# Matching a Nanobody to a Mixed Surface on a VOC Domain-Containing Protein

## The chemical problem

The target is a bacterial VOC domain-containing protein, and the binder is a nanobody, a single antibody domain that reaches its target mainly through three loops, CDR1, CDR2 and CDR3. The site is chemically mixed. On one target helix, the greasy residues L15, F19 and I23 sit among the acids D18 and D22, with D12 just before them. Beside the helix lies a loop running through N86, I87 and K88. Farther out are E96 and Y97, and a strand and loop carry Q112, P114 and Q115. A binder must bury the greasy patches while satisfying the charged and polar groups around them.

Target sequence: MKFNHQALLVNDLNLSGDFYRDILGLEEIEVGAGQNPPKRWFKNNQGIEMHLIFTKQKLSVLPKGIHMAFTAKNFDEFINHLKNKNIKFSNWKGDEYKIQIRNDGYKQIFFQDPQGYWIEVRQY

Starting nanobody sequence: QVQLQESGGGLVQAGGSLRLSCAASGRTFSIFYMGWFRQAPGKEREFVAAVYVPLGRTYYADSVKGRFTISRDNAKNTVFLQMNSLKPEDTAVYYCAGSSGLRFSGGSEDYDYWGKGTQVTVSS

Backbone model:
Amino acid sequence: MKFNHQALLVNDLNLSGDFYRDILGLEEIEVGAGQNPPKRWFKNNQGIEMHLIFTKQKLSVLPKGIHMAFTAKNFDEFINHLKNKNIKFSNWKGDEYKIQIRNDGYKQIFFQDPQGYWIEVRQY
Amino acid sequence: QVQLQESGGGLVQAGGSLRLSCAASGRTFSIFYMGWFRQAPGKEREFVAAVYVPLGRTYYADSVKGRFTISRDNAKNTVFLQMNSLKPEDTAVYYCAGSSGLRFSGGSEDYDYWGKGTQVTVSS
């Protein structure tokens, strides 16, 4: 089985889509499905897709253990990007602006998108 | 701890313009939305305008659309409210506000940080 895509329900498609495009640097692509409900699709540099799907339904905030993880091409540059955009990030336990150092020595951080979904960004 | 300080209020004739400023200091990375509320005597505090700090998306009350412009200085944690075509009904104390919420709200109860306010008086 190959990993194909992640789909996320969002209440604000424009804000969430702009977040993944401009903060995470994902490439927006044409939606290959019906436009009802409205959707925005993205891909990473490997062609793996992420699909945002609009909903009016009230959505619960998921725990941090349910998250997507991304590898940054340049981790330190991405950290500076988040700081410049005034986006709070933390280590696993939630210490603000602390970077998690894994046992293997690799760096990782956690933050939330506008919907409240948890995102991990890691060095490798 | 965030501190907000407004400036730029004053007396102006109807049809005139004013520019309000709000400087934020302290742990400003906690603020996802910065904006303005106003309160006229005997009335409830009402939403005027806000900006989503990470991406600069703006929000306006219907009563000020096309007349007021909110903007942010990317380098200085400062938000401005350019008020044009002022009317006597715009007379109020204008409050700067900040929210740590992930989603936009026009409700004053969802804002965590408040300035002391600056008086704007529009004479006929």

Residues are numbered sequentially along each chain, not by an antibody numbering scheme. All structures here are computed models, and every shift in binding is a prediction, not a laboratory measurement.

In the starting model, CDR2 covers the helix: binder L55 rests against target D18, F19 and I23, Y52 against L15, and R57 forms a salt bridge with D12. Binder V53 and P54 meet target N86 and I87. In CDR1, R27 pairs with target E96, F29 lies against E96 and Y97, and the backbones of T28 and I31 hydrogen-bond to N86. In CDR3, L102 touches target Q112 and P114. This design is the first baseline. Each round changes one binder residue, and a mutation is kept only if it is predicted to improve on the baseline.

## Round 1: P54T

The mutation P54T, in CDR2, is predicted to be severely damaging, scoring far below the baseline. In the starting model, P54 packs against target I87. With T54 the model no longer settles on a reliable placement of the binder, so no new contact can be read. Threonine is more polar than proline and lacks its ring, which may suit a greasy neighbor like I87 less well. The starting design remains the baseline.

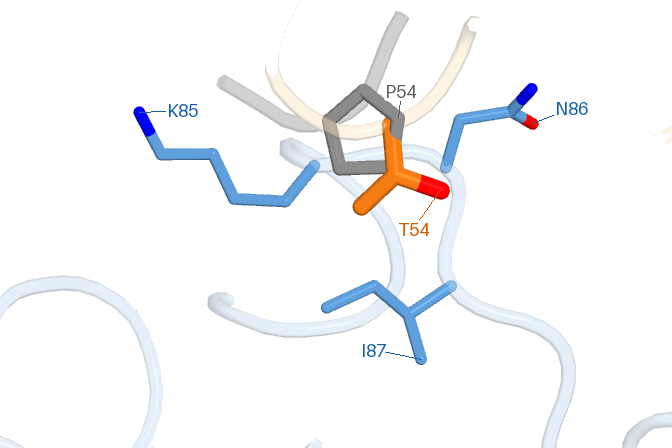
Close-up of P54T, with the old side chain in gray, the new one in orange and target residues K85, N86 and I87 in blue. The close-ups each come from a single predicted structure, whose polar contacts are dashed; the text goes by what most predictions agree on, which may be fewer bonds.

## Round 2: T28I

In CDR1, T28I is predicted to be harmless, scoring about level with the baseline. T28 starts with a backbone hydrogen bond to target N86; I28 has no lasting contact with the target. Elsewhere, binder F29 stops packing on E96, and I31 loses its own backbone bond to N86. These losses would suggest a weaker interface, yet the prediction barely moves, and the contacts do not explain why. With no gain to keep, the baseline stays as it was.

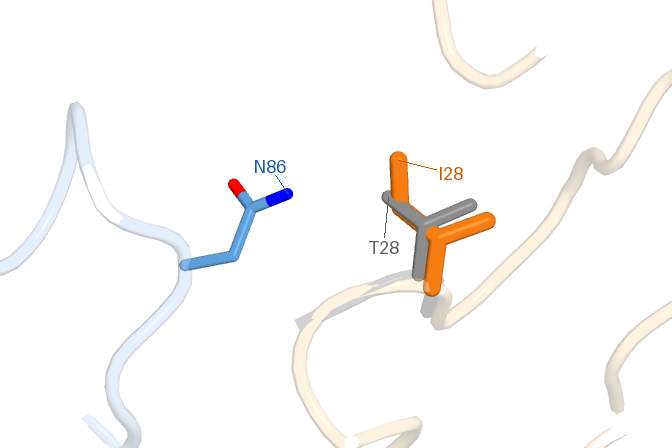
Close-up of T28I, with target residue N86.

## Round 3: I31V

I31V, also in CDR1, is predicted to be tolerated, with no meaningful change from the baseline. The backbone of I31 hydrogen-bonds to target N86, whereas V31 only grazes that residue. Binder F29 meanwhile picks up packing against target K88. Valine is slightly smaller than isoleucine but equally greasy, so the swap is chemically mild, which may be why so little changes. The starting design is still the baseline.

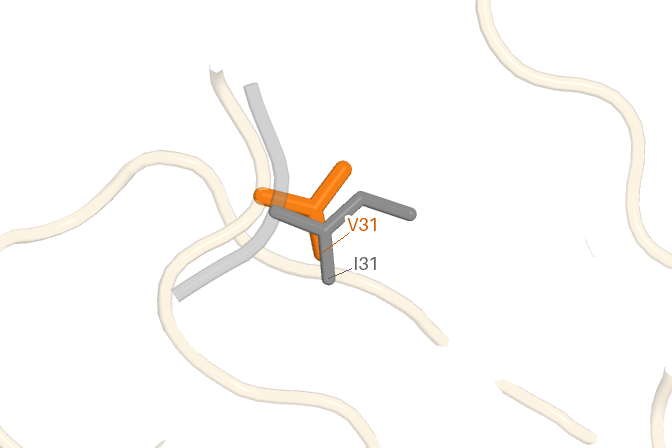
Close-up of I31V, where no target residue is close enough to be drawn.

## Round 4: P54A

Returning to CDR2, P54A is predicted to bind far worse than the baseline. The contact at stake is again P54 against target I87, and again the altered design has no trustworthy predicted placement. Alanine is nonpolar, so added polarity cannot be the whole story at this position. What alanine and threonine share is the absence of proline's ring, and losing its bulk and stiffness is a plausible common cause. P54 stays in the baseline.

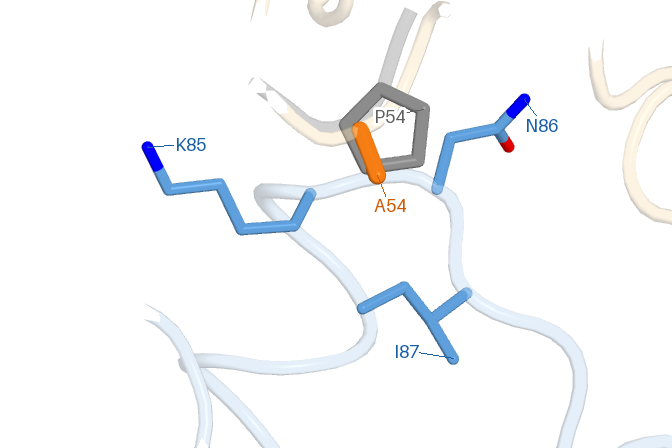
Close-up of P54A, with target residues K85, N86 and I87.

## Round 5: L55R

L55R, at the neighboring CDR2 position, scores far below the baseline. L55 packs on target D18, F19 and I23, a patch that is mostly greasy with an acid at its side. Arginine might be imagined pairing with D18, but the model finds no dependable pose in which to see such a contact. A likely reason is that a long, charged side chain is a poor substitute for a compact greasy one beside F19 and I23. The baseline keeps L55.

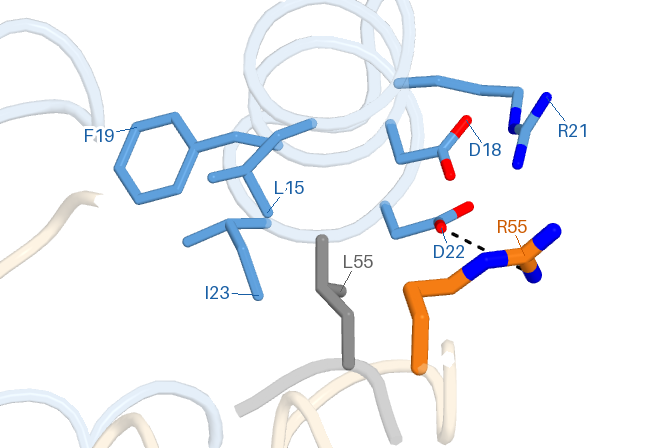
Close-up of L55R, with target residues L15, D18, F19, R21, D22 and I23.

## Round 6: R103L

In CDR3, R103L is predicted to be harmful, scoring below the baseline. R103 makes only glancing contact with target P114 and Q115 in the starting model, while L103 packs more firmly on Q115. Counting contacts would therefore favor leucine, and the prediction goes the other way. Leucine gives up arginine's charge and polar reach, which may matter more than the added packing, though the contacts alone do not show it. The baseline is unchanged.

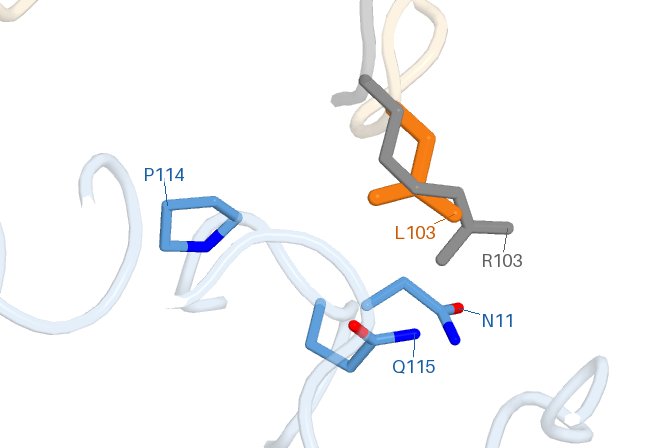
Close-up of R103L, with target residues N11, P114 and Q115.

## Round 7: V53N

V53N, in CDR2, is predicted to bind worse than the baseline. V53 packs on target N86; N53 merely brushes K85 and N86. The backbone hydrogen bonds from binder T28 and I31 to N86 disappear as well. Those two bonds are also lost with T28I, which is predicted to be harmless, so their absence alone is unlikely to account for the drop. The loss of valine's greasy packing is a more plausible contributor. V53 is retained.

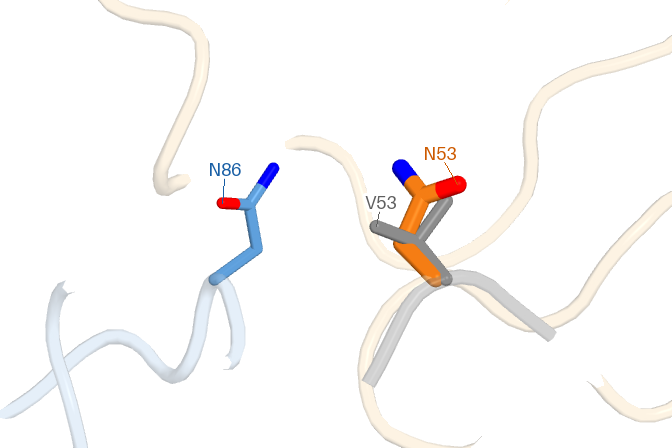
Close-up of V53N, with target residue N86.

## Round 8: L102V

L102V, in CDR3, is predicted to be advantageous, scoring above the baseline. L102 packs on target Q112 and P114, while the smaller V102 keeps only Q112. The contacts around it fill in: binder Y52 now packs on P114, and binder F32, in CDR1, packs on I87 and K88. One inference is that a smaller side chain here lets its neighbors sit closer to the target. This mutation is carried forward, and the design containing V102 becomes the new baseline.

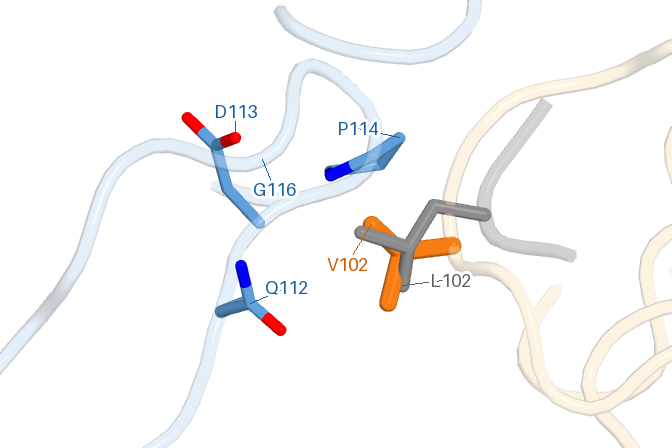
Close-up of L102V, with target residues Q112, D113, P114 and G116.

## Round 9: R103Y

Tested on the new baseline, R103Y is predicted to be highly damaging. R103 is now well engaged: its side chain hydrogen-bonds to the backbone of target L59 and Q115 and packs on V61 and Q115. With Y103, no reliable placement emerges. Tyrosine can also form hydrogen bonds, but it is aromatic and lacks arginine's positive charge and flexible length. Like leucine, it may simply fail to replace what arginine offers. The baseline keeps R103.

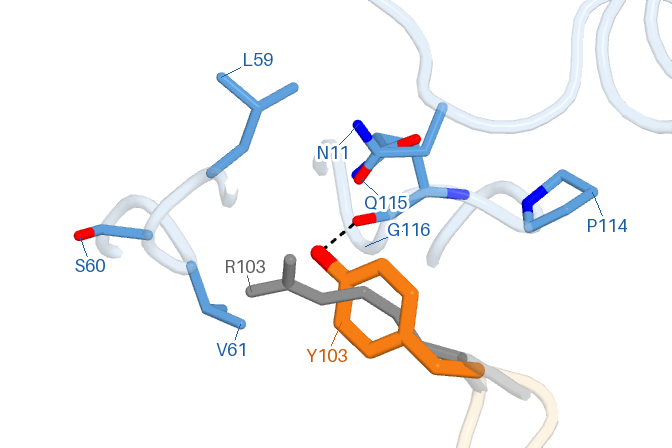
Close-up of R103Y, with target residues N11, L59, S60, V61, P114, Q115 and G116.

## Round 10: L55V

L55V, in CDR2, is predicted to bind far worse than the baseline. In the current model L55 packs on target L15, D18, F19 and I23; V55 reaches only I23. Valine is as greasy as leucine but smaller, so the likely reason is lost reach across the helix. Greasiness by itself therefore does not appear to be enough at this position. L55 remains in the baseline.

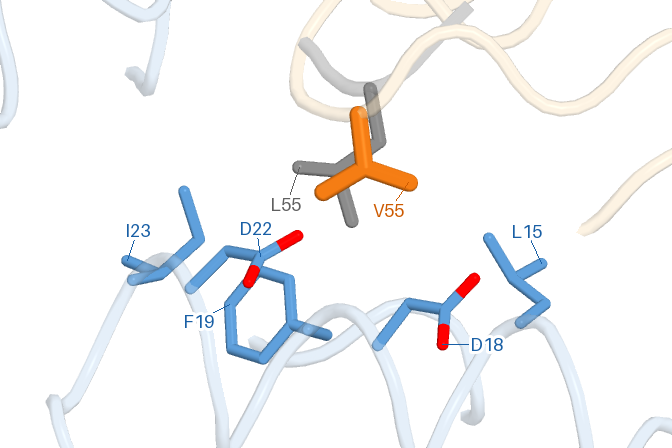
Close-up of L55V, with target residues L15, D18, F19, D22 and I23.

## Round 11: Y59D

At the far end of CDR2, Y59D is predicted to be tolerated, scoring about the same as the baseline. The side chain of Y59 hydrogen-bonds to target D12, a contact D59 does not hold. Binder L55 also stops packing on L15. Aspartate brings a negative charge toward an acid, so a penalty might be expected; none appears, and the contacts do not say why. The baseline keeps Y59.

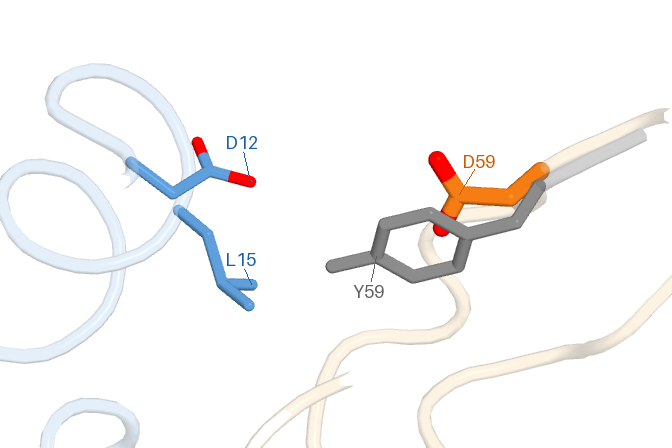
Close-up of Y59D, with target residues D12 and L15.

## Round 12: F32Y

F32Y, in CDR1, is predicted to be helpful, scoring above the baseline. F32 packs on target I87 and K88. Y32 keeps its packing on I87 and exchanges the packing on K88 for a side-chain hydrogen bond to that residue's backbone. Tyrosine is close to phenylalanine with a hydroxyl group added, so it can stay aromatic against I87 while meeting a polar need next door, a reasonable explanation for the gain. The baseline now carries both L102V and F32Y.

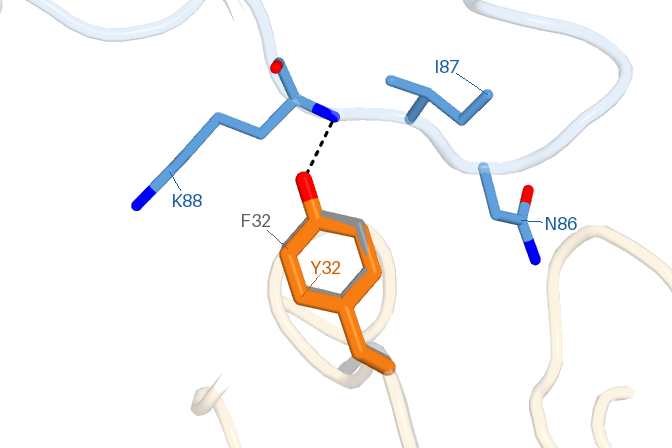
Close-up of F32Y, with target residues N86, I87 and K88.

## Round 13: G101S

G101S, in CDR3, is predicted to be neutral against the updated baseline. Neither G101 nor S101 makes a lasting contact with the target, which fits the flat result. The one recorded difference is that binder Y32 regains packing on target K88, with no clear benefit. The baseline does not change.

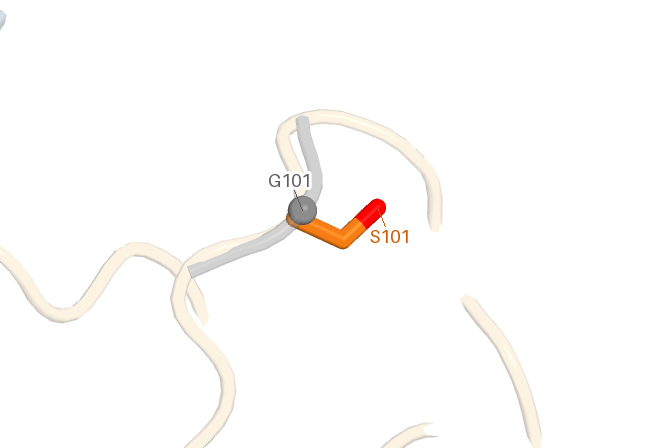
Close-up of G101S, where no target residue is close enough to be drawn.

## Round 14: R103P

R103P, in CDR3, scores far below the baseline. R103 hydrogen-bonds through its side chain to the backbone of target L59 and packs on Q115. Proline is short, uncharged and rigid, and the model gives no dependable pose for it. Leucine, tyrosine and proline differ greatly, yet none has arginine's long, positively charged side chain, and all three are predicted to be harmful. R103 stays.

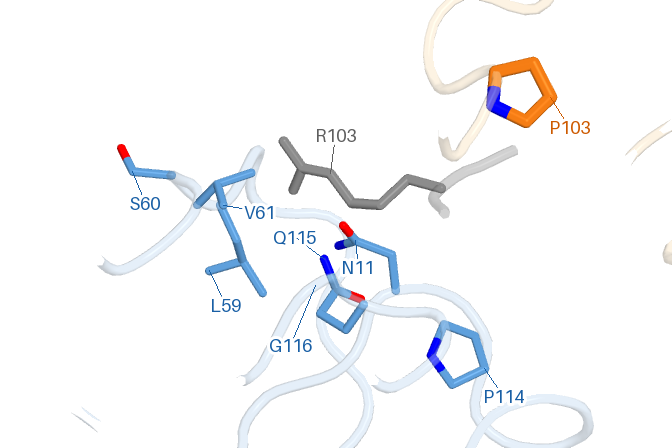
Close-up of R103P, with the variant laid onto the earlier design's pose and target residues N11, L59, S60, V61, P114, Q115 and G116.

## Round 15: L55F

L55F, in CDR2, is predicted to be strongly harmful. F55 still packs on target L15, D18, F19 and I23, exactly the residues L55 touches, so the list of local contacts does not reveal the problem. Elsewhere, the salt bridge between binder R27 and target E96 is lost. Phenylalanine is bulkier and aromatic, and its size may disturb the wider fit. The baseline from F32Y stands.

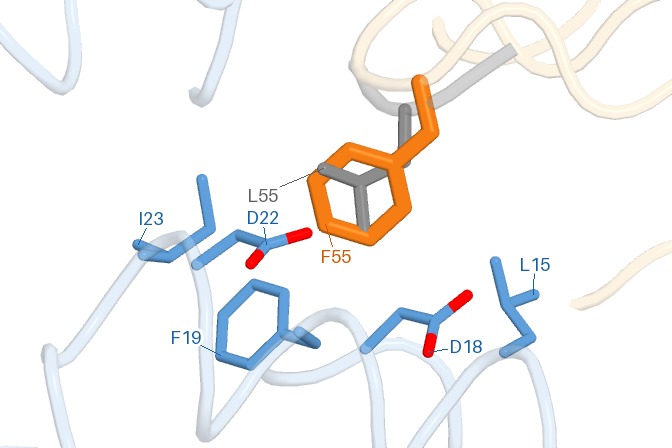
Close-up of L55F, with target residues L15, D18, F19, D22 and I23.

## The final design

The best design overall is the baseline reached with F32Y. It differs from the starting nanobody by two mutations, L102V and F32Y, and is predicted to bind far better than that starting point, with a confidently modelled interface.

Final nanobody sequence: QVQLQESGGGLVQAGGSLRLSCAASGRTFSIYYMGWFRQAPGKEREFVAAVYVPLGRTYYADSVKGRFTISRDNAKNTVFLQMNSLKPEDTAVYYCAGSSGVRFSGGSEDYDYWGKGTQVTVSS

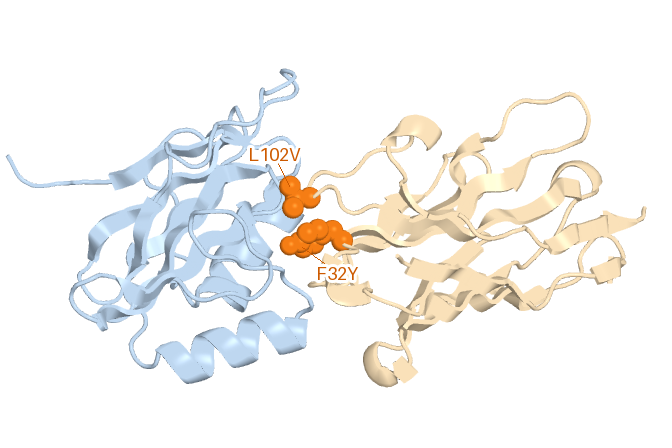
The whole final complex, with the target in pale blue, the binder in pale orange and the side chains that differ from the start as orange spheres.

## What this target wants from a binder

The predictions favor a binder that places a leucine at position 55, over the target helix at L15, D18, F19 and I23. Valine appears too small, phenylalanine possibly too large, and arginine unsuitable. Beside it, P54 against I87 should be kept, since both threonine and alanine are predicted to be very damaging. V53 suits N86 better than asparagine does.

In CDR3, arginine is strongly preferred at 103, where it reaches the backbone of L59 and packs on Q115; leucine, tyrosine and proline all score lower. At 102, a small greasy valine is favored over leucine. In CDR1, an aromatic residue with a hydroxyl group, tyrosine, is favored at 32, where it serves both I87 and the backbone of K88.

Other positions look more forgiving: T28I, I31V, Y59D and G101S are all predicted to be harmless, even where contacts vanish. The salt bridges from R27 to E96 and from R57 to D12 match opposite charges and seem worth keeping, although neither arginine is mutated here. The broader lesson is to avoid judging a mutation by its contacts alone: L103 gains packing and F55 preserves it, yet both are predicted to weaken binding.